The target is a DUF6036 domain-containing protein from Pseudomonadota, possibly a single domain of it. Its binding site is a largely helical, acidic surface with an exposed phenylalanine and a neighboring loop.

Target sequence: MNRGQLQHVILEVGRRFDLETFYIIGSAAIFAAVSDLAPGELTATRDVDVIPLNDDPTLIDRIDFVLGEASDFDDEYGYYVQGASSRTPSYAPRSWQRRCIPVRVETYIGLCMEPHDLALSKLGAGREKDLDFVRAAFDLAVIDRDELLGRVADIDCPQDMRDRIEERIRALAK

Starting minibinder, 65 residues: SPKLTPEEVEAMRGVFRASKNRLYDTLARLRAEGSPELAEEAREALARYKRIGLDFFSKLDRAAQ

Here is the predicted structure of the unmutated complex.
């Protein structure tokens, strides 16, 4: 995935579903903050997670049928769109919506999850590919250790999970 | 013949959404278990299901008008 493909998704979602503004979460959101020449750990994703401003499950489902995995769109372009609800970003700190980075394509705006909030979501998930993503984001200096640590208290999860996230931050930052 | 109500249309869409989600779950399990040939067959089934679903939704929308 690259920034041009993210922009294409913003255009197609906006046009096909008449959505002027929507959230972009997951790995593809990083392309609001990094160049197309980013490392493979940042570019490996094939999906773009989209959250409509209105949590309409019918609209979320239509996005998945039209643009989702195994759709004609996926077959043509090799990447696809997942519709998601506003509760989907696990381990996202409170107020992540207000920190989103806007990416405009024509009249449409993708509100892309901010790199620190995205990294914390991945640190909570803790799969090896998630940690590789966060490591690459540190190497590019698009995330800062102290900013991540400062947001952990805003994650709605058990305390042992916050402690684990902090441990992962300290291990990956240096 | 009688028109479908919005509630009936949503119930039928709900059945299609549930079946789609089961196909996704199957695909995810086959990928995690390292069964790439079966995973590709499941992906192809999902593709056919999405095409059928989109056609059926067009018919449901007309029947509800």
């Amino acid at each position: 995935m690259n920034r041009g493909q993210l922009q294409h998704v913003i255009l197609e979602v906006g046009r096909r579903f008449d959505l002027e503004t929507f959230y972009i979460i997951g790995s593809a959101a990083i392309f609001a903050a990094v160049s197309d020449l980013a490392p493979g750990e940042l570019t490996a994703t094939r999906d773009v997670d989209v959250i409509p401003l209105n949590d309409d499950p019918t609209l979320i489902d239509r996005i998945d049928f039209v643009l989702g995995e195994a759709s004609d769109f996926d077959d043509e372009y090799g990447y696809y769109v997942q519709g998601a609800s506003s509760r989907t970003p696990s381990y996202a700190p409170r107020s992540w919506q207000r920190r989103c980075i806007p990416v405009r394509v024509e009249t449409y705006i993708g509100l892309c999850m901010e790199p620190h909030d995205l990294a914390l979501s991945k640190l909570g998930a803790g799969r090896e590919k998630d940690l590789d993503f966060v490591r690459a984001a540190f190497d590019l200096a698009v995330i800062d250790r102290d900013e991540l640590l400062g947001r952990v208290a805003d994650i709605d999860c058990p305390q042992d999970m916050r402690d684990r996230i902090e441990e992962r931050i300290r291990a990956l930052a240096k | 013949s009688p028109k479908l109500t919005p509630e009936e249309v949503e119930a039928m869409r709900g059945v299609f959404r549930a079946s789609k989600n089961r196909l996704y779950d199957t695909l995810a399990r086959l990928r995690a278990e390292g069964s790439p040939e079966l995973a590709e067959e499941a992906r192809e089934a999902l593709a056919r299901y999405k095409r059928i679903g989109l056609d059926f939704f067009s018919k449901l929308d007309r029947a509800a008008q």

The binder lays two helices across the target's Phe65 and the surrounding Asp61, Asp64, Glu69 and Asp72. All structures and binding changes here are computed by a model, not measured. Each mutant is built from and compared with the baseline, the best design so far, and replacements always refer to the binder.

Does K20Y+R51E render the binder less effective at binding the target?

Prediction: Yes, far less effective. In the baseline, Lys20 on the first helix forms salt bridges with the target's Asp61 and Asp64, while Arg51 on the second pairs with its Asp72. The mutant cannot be placed reliably. Losing positive charge against an acidic surface is a likely cause, though neither replacement is tested alone.

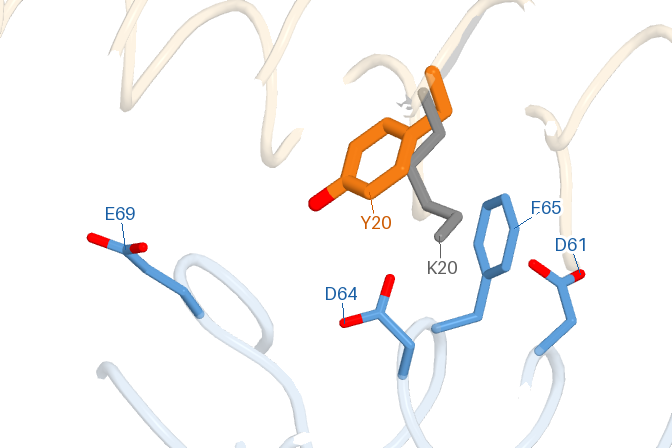
K20Y, with the old side chain gray, the new one orange, and the target's Asp61, Asp64, Phe65 and Glu69 blue. The close-ups each come from a single predicted structure, whose polar contacts are dashed; the discussion ignores those that don't recur across predictions.

If we make G14A+L54N, do we lose affinity?

Prediction: Yes, modelled affinity falls sharply. The binder's Gly14, on the first helix, has no lasting contact, but its Leu54, on the second, rests against the target's Phe65 and Val66. No dependable complex emerges for the mutant, perhaps because polar asparagine covers that hydrophobic patch poorly.

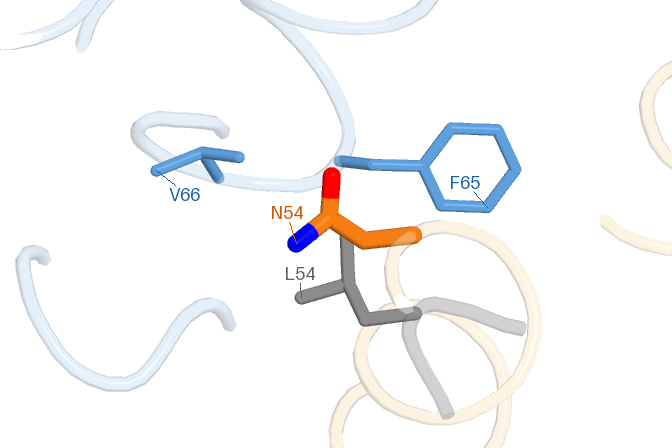
L54N beside the target's Phe65 and Val66.

Does R43L reduce the binder's affinity for the target?

Prediction: Yes, it greatly reduces it. Arg43, on the binder's second helix, touches the target's Ala70 and forms salt bridges with its Asp74 and Asp75. Leucine cannot pair with these acids, which may be why the model finds no convincing arrangement.

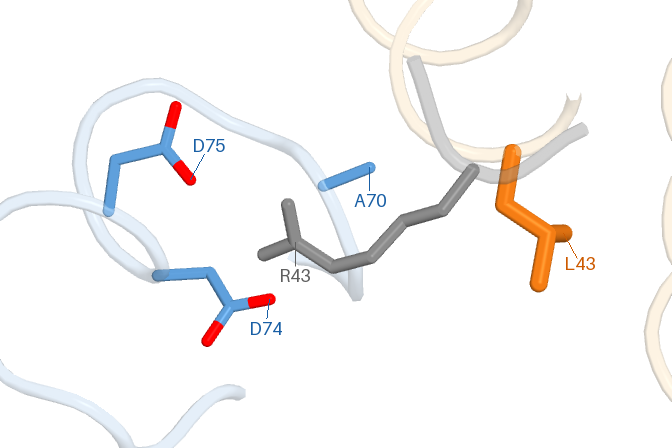
R43L near the target's Ala70, Asp74 and Asp75.

Does R43Q make the binder less effective?

Prediction: Yes, much less effective. Glutamine can form hydrogen bonds, but it is shorter than arginine and uncharged, and the binder's placement is again uncertain. In the starting design, polarity alone seems unable to replace the pairing with the target's Asp74 and Asp75.

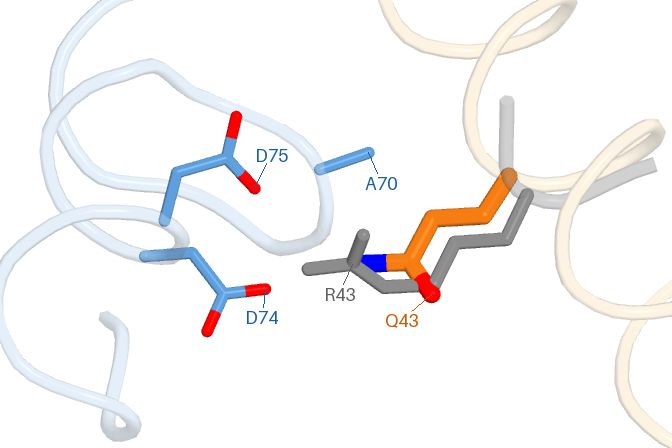
R43Q near the target's Ala70, Asp74 and Asp75.

If we make V9I+L54N, do we lose affinity?

Prediction: Yes, expected affinity drops steeply. Val9, on the binder's first helix, has no regular partner, while asparagine again takes leucine away from the target's Phe65 and Val66. Neither mutant carrying L54N docks convincingly, which makes their shared replacement the likely cause.

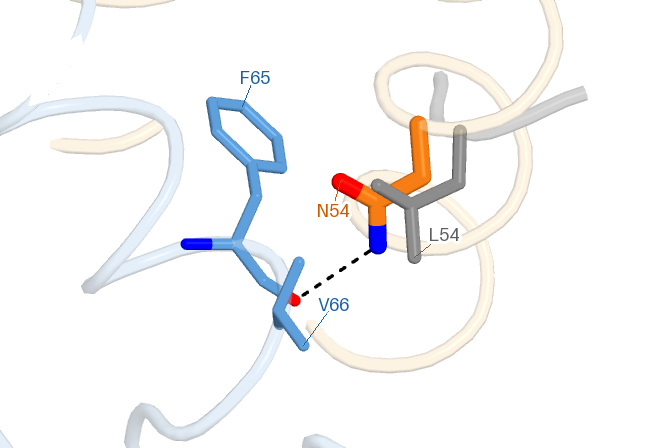
L54N with the target's Phe65 and Val66.

Does R13M+L27F reduce the binder's affinity?

Prediction: No, it raises it greatly, and this mutant becomes the baseline. Both positions are on the first helix. Arg13 has no steady contact, whereas Met13 lies against the target's Thr58 and Arg62. Position 27 only grazes the target's Glu69 with either side chain, so methionine looks the likelier contributor, perhaps by offering nonpolar surface without a positive charge near that arginine.

Elsewhere, the binder's Asp61 gains a salt bridge to the target's Arg62, and the binder's Glu10 trades a hydrogen bond with the target's Thr58 for contact with its Pro57. The target's Asp64 loses a hydrogen bond from the binder's Tyr24.

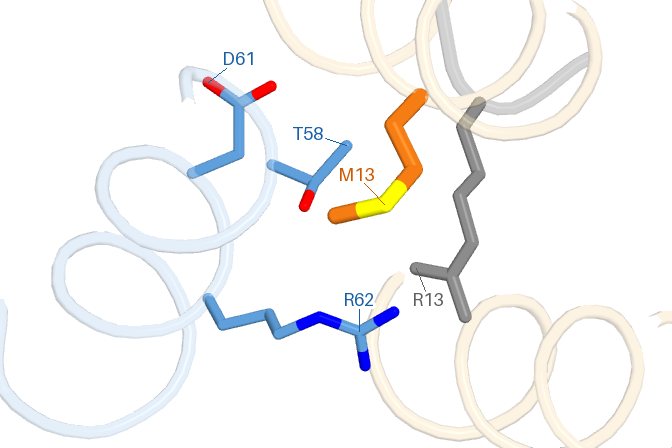
R13M beside the target's Thr58, Asp61 and Arg62.

Does Y49E+K50W render the binder less effective?

Prediction: Yes, far less effective. Tyr49 and Lys50, on the binder's second helix, both touch the target's Phe65. The lysine also pairs with the target's Asp64 and hydrogen-bonds to the backbone there and at Glu69. The mutant has no trustworthy placement, plausibly because it adds an acid near an acidic site and puts a bulky ring into a polar network.

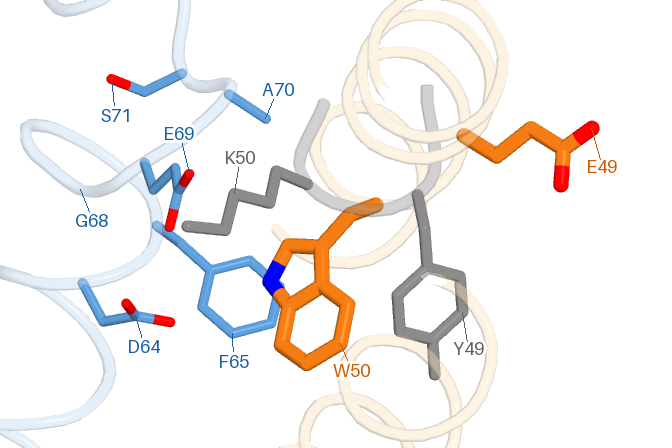
Y49E+K50W near the target's Asp64, Phe65, Glu69 and Ala70.

If we make R31M+R43E, do we lose affinity?

Prediction: No, we gain it, and both replacements enter the baseline. The first helix's Arg31 gives up a salt bridge to the target's Glu69, and the second helix's Arg43 gives up those to its Asp74 and Asp75. Neither new side chain makes a lasting contact.

Instead, the binder shifts. Its Phe16 settles against the target's Asp61 and Phe65, and its Arg17 hydrogen-bonds to the target's backbone at Pro57, while its Glu10 and Met13 lose their earlier packing. The new fit may account for the gain. The contacts do not explain why Arg43 is dispensable here when R43L and R43Q fare so badly, although the surrounding sequence now differs.

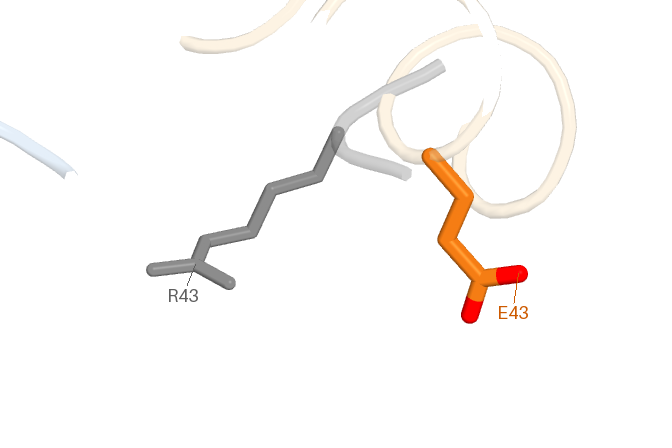
R43E, with no target residue close enough to be drawn.

Does F57Q reduce the binder's affinity for the target?

Prediction: Yes, it reduces it severely. Phe57, on the binder's second helix, nestles among the target's Asp61, Arg62 and Phe65. With glutamine there is no well-defined complex, suggesting that a flexible polar side chain cannot stand in for the ring's broad nonpolar face.

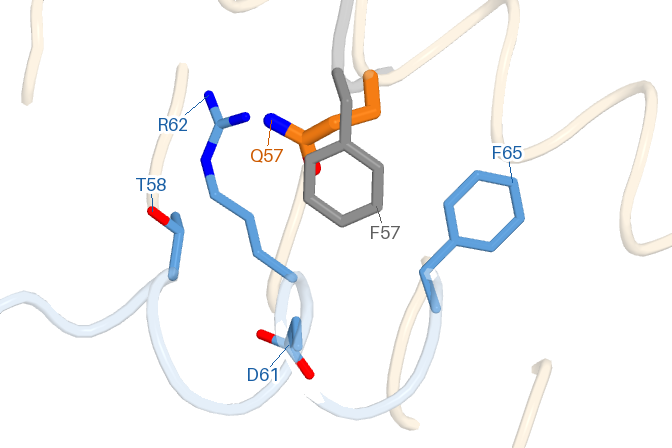
F57Q among the target's Thr58, Asp61, Arg62 and Phe65.

Does K50S leave the binder less effective?

Prediction: Yes, much less effective. Since the shift, the binder's Lys50 forms a salt bridge with the target's Asp72. Serine has neither the reach nor the charge for this, which probably explains why the mutant finds no clear position.

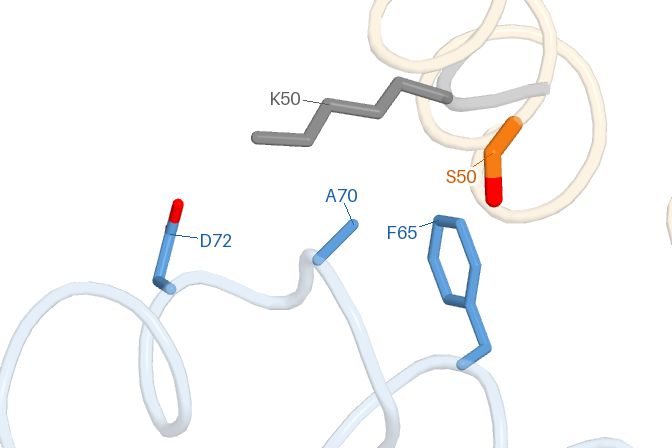
K50S near the target's Phe65, Ala70 and Asp72.

If we make F27L, do we lose affinity?

Prediction: No, we gain it, and the restored leucine joins the baseline. The binder's Phe27 touches the target's Glu69 and Ala70, while leucine touches only Glu69. The hydrogen bond from the binder's Arg17 to the target backbone also disappears, so the contacts do not explain the improvement. The result does support R13M as the useful half of R13M+L27F, though the binder has moved since then.

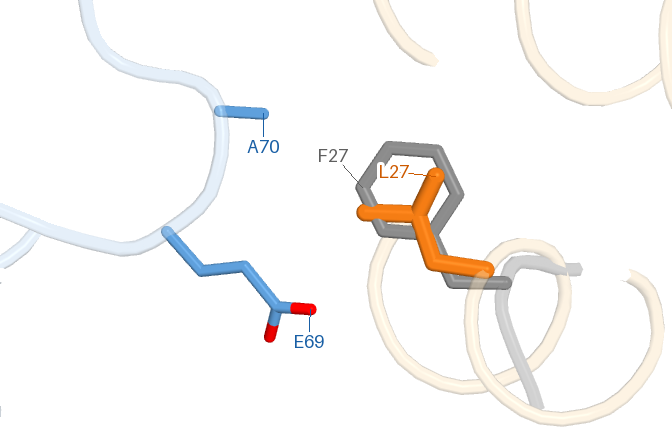
F27L beside the target's Glu69 and Ala70.

Does L60S reduce the binder's affinity?

Prediction: Yes, it reduces it. Leu60, late in the binder's second helix, leans on the target's Thr58, whereas serine merely brushes its Arg62. The binder's Arg17 regains its hydrogen bond to the target backbone, but this apparently does not make up for the lost nonpolar packing.

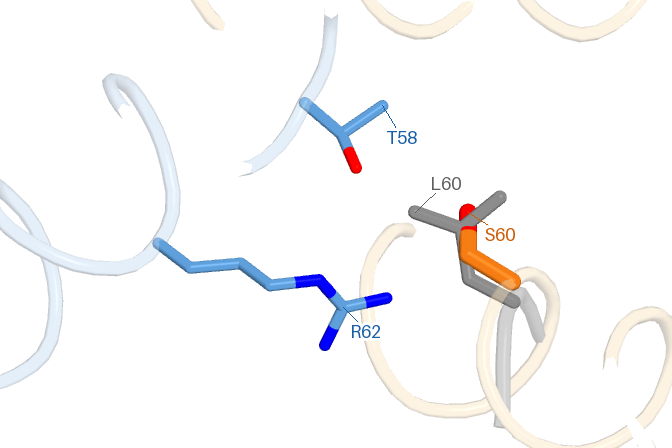
L60S near the target's Thr58 and Arg62.

Does F57M+L60K render the binder less effective at binding?

Prediction: Yes, far less effective. The binder loses both the ring against the target's Asp61, Arg62 and Phe65 and the leucine against its Thr58, and cannot be positioned with confidence. Lysine may also be unwelcome near the target's Arg62, but the effects cannot be separated.

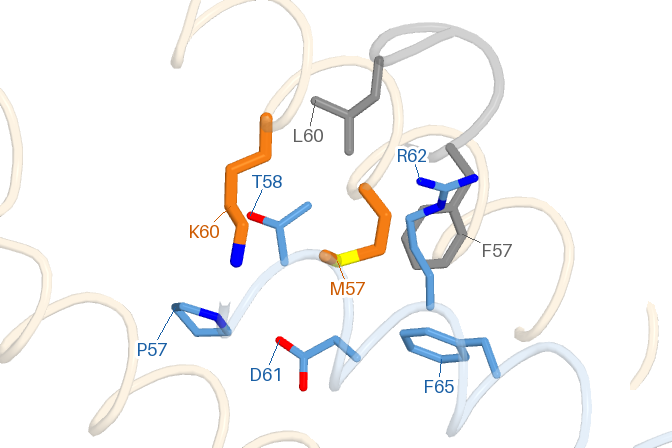
F57M+L60K with the target's Pro57, Thr58, Asp61, Arg62 and Phe65.

If we make K20M+F57Y, do we lose affinity?

Prediction: Yes, computed affinity falls a long way. Methionine resembles the binder's Lys20 in shape but cannot keep its salt bridges to the target's Asp61 and Asp64. Tyrosine retains the ring at binder position 57 but adds a hydroxyl that may be hard to accommodate. Either could explain why no reliable complex appears.

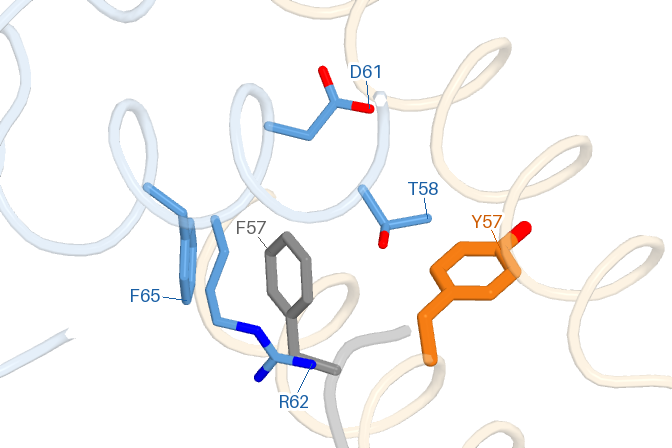
F57Y among the target's Thr58, Asp61, Arg62 and Phe65.

Does L54R+F57M reduce the binder's affinity for the target?

Prediction: Yes, it reduces it. The binder's Arg54 still touches the target's Phe65, presumably through its hydrocarbon stem, and its Met57 keeps the target's Arg62 and Phe65 but loses Asp61. The binder's Tyr24, Phe56 and Leu60 pick up contacts, while its Leu27 leaves the target's Glu69 and its own Asp61 loses the salt bridge to the target's Arg62. Long, flexible side chains seem to be only partial substitutes here.

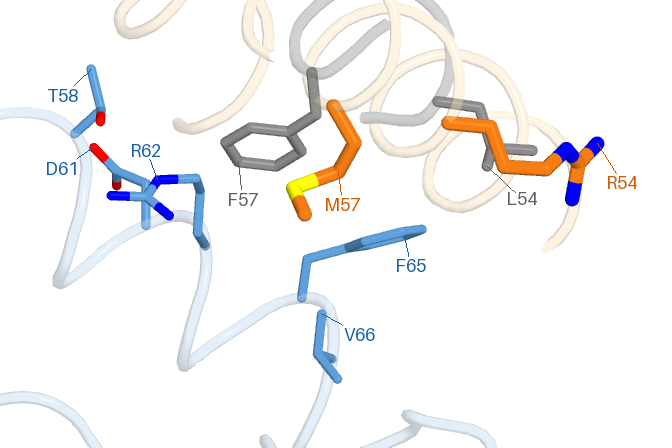
L54R+F57M beside the target's Asp61, Arg62, Phe65 and Val66.

Does Y24H+E43R make the binder less effective?

Prediction: Yes, much less effective. Tyr24, on the binder's first helix, lies against the target's Glu69, while the binder's Glu43 has no steady partner. The mutant's placement is unresolved. Histidine may cover the loop less well, or the restored arginine may not suit the shifted binder.

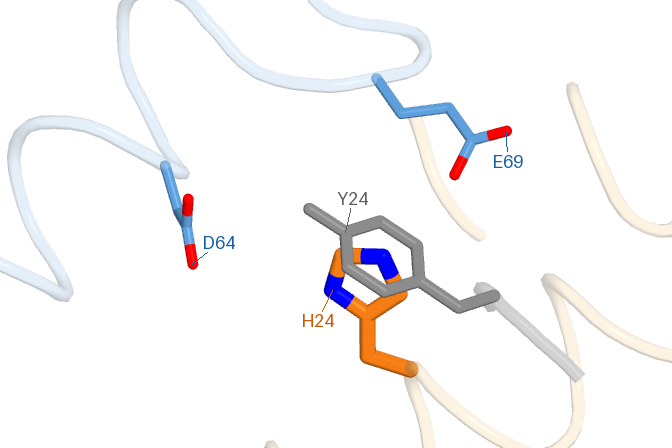
Y24H near the target's Asp64 and Glu69.

If we make F16D, do we lose affinity?

Prediction: Yes, modelled affinity drops sharply. Phe16, on the binder's first helix, covers the target's Asp61 and Phe65. Aspartate removes the aromatic surface and would set one acid beside another, a likely reason why no credible fit is found.

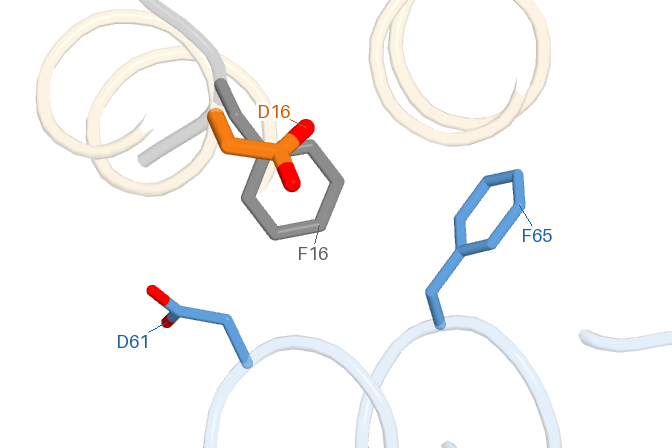
F16D beside the target's Asp61 and Phe65.

Does M13E+Y24M reduce the binder's affinity?

Prediction: Yes, it greatly reduces it. The binder's Met13 rests on the target's Pro57 and Thr58 in the baseline, whereas glutamate brings a negative charge close to its Asp61. Methionine at binder position 24 keeps tyrosine's contact with the target's Glu69. The binder's Lys20 loses its salt bridge to the target's Asp61, and the binder's Leu27 and Leu60 lose their packing. Repulsion is a plausible cause, though Y24M may contribute.

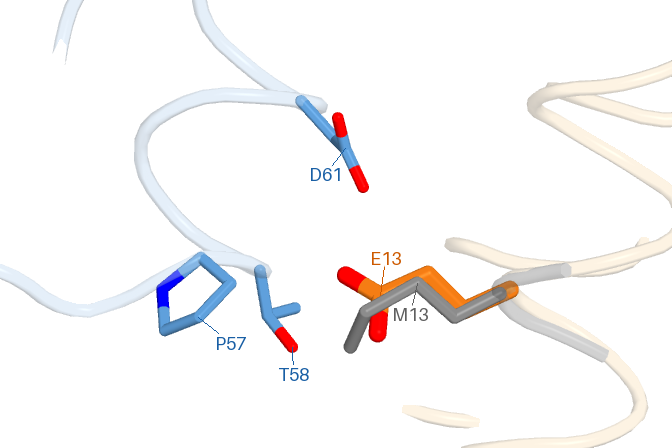
M13E near the target's Pro57, Thr58 and Asp61.

The best design overall is the baseline reached with F27L. It differs from the start by R13M+R31M+R43E, is predicted to bind far better, and has a confidently modelled interface.

Final sequence: SPKLTPEEVEAMMGVFRASKNRLYDTLARLMAEGSPELAEEAEEALARYKRIGLDFFSKLDRAAQ

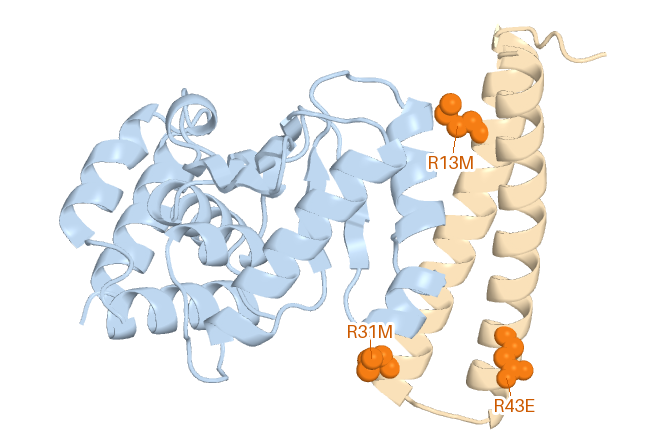
The final complex, with the target pale blue, the binder pale orange, and the side chains that differ from the start as orange spheres.

The predictions favor a binder that surrounds the target's Phe65 with aromatic and nonpolar side chains, here Phe16, Tyr49, Leu54 and Phe57. Single replacements give the clearest support for the two phenylalanines. At one edge, the binder's Met13 and Leu60 supply nonpolar packing around the target's Pro57 and Thr58. At the other, its Tyr24 and Leu27 lie against the target's Glu69, with leucine preferred to phenylalanine at position 27.

Around this core, the predictions favor well-placed complementary charges. The binder's Arg17 pairs with the target's Asp61, its Lys20 with the target's Asp61 and Asp64, its Lys50 with the target's Asp72, and its Asp61 with the target's Arg62. More positive charge is not always better, since the best design does without the starting arginines at positions 13, 31 and 43.

The changes to avoid, according to the model, are polar side chains in the nonpolar cluster, a small polar residue at binder position 60, acids at positions 13 or 16 near the target's Asp61, and loss of the lysine at position 50 or, on the evidence of paired replacements only, at position 20.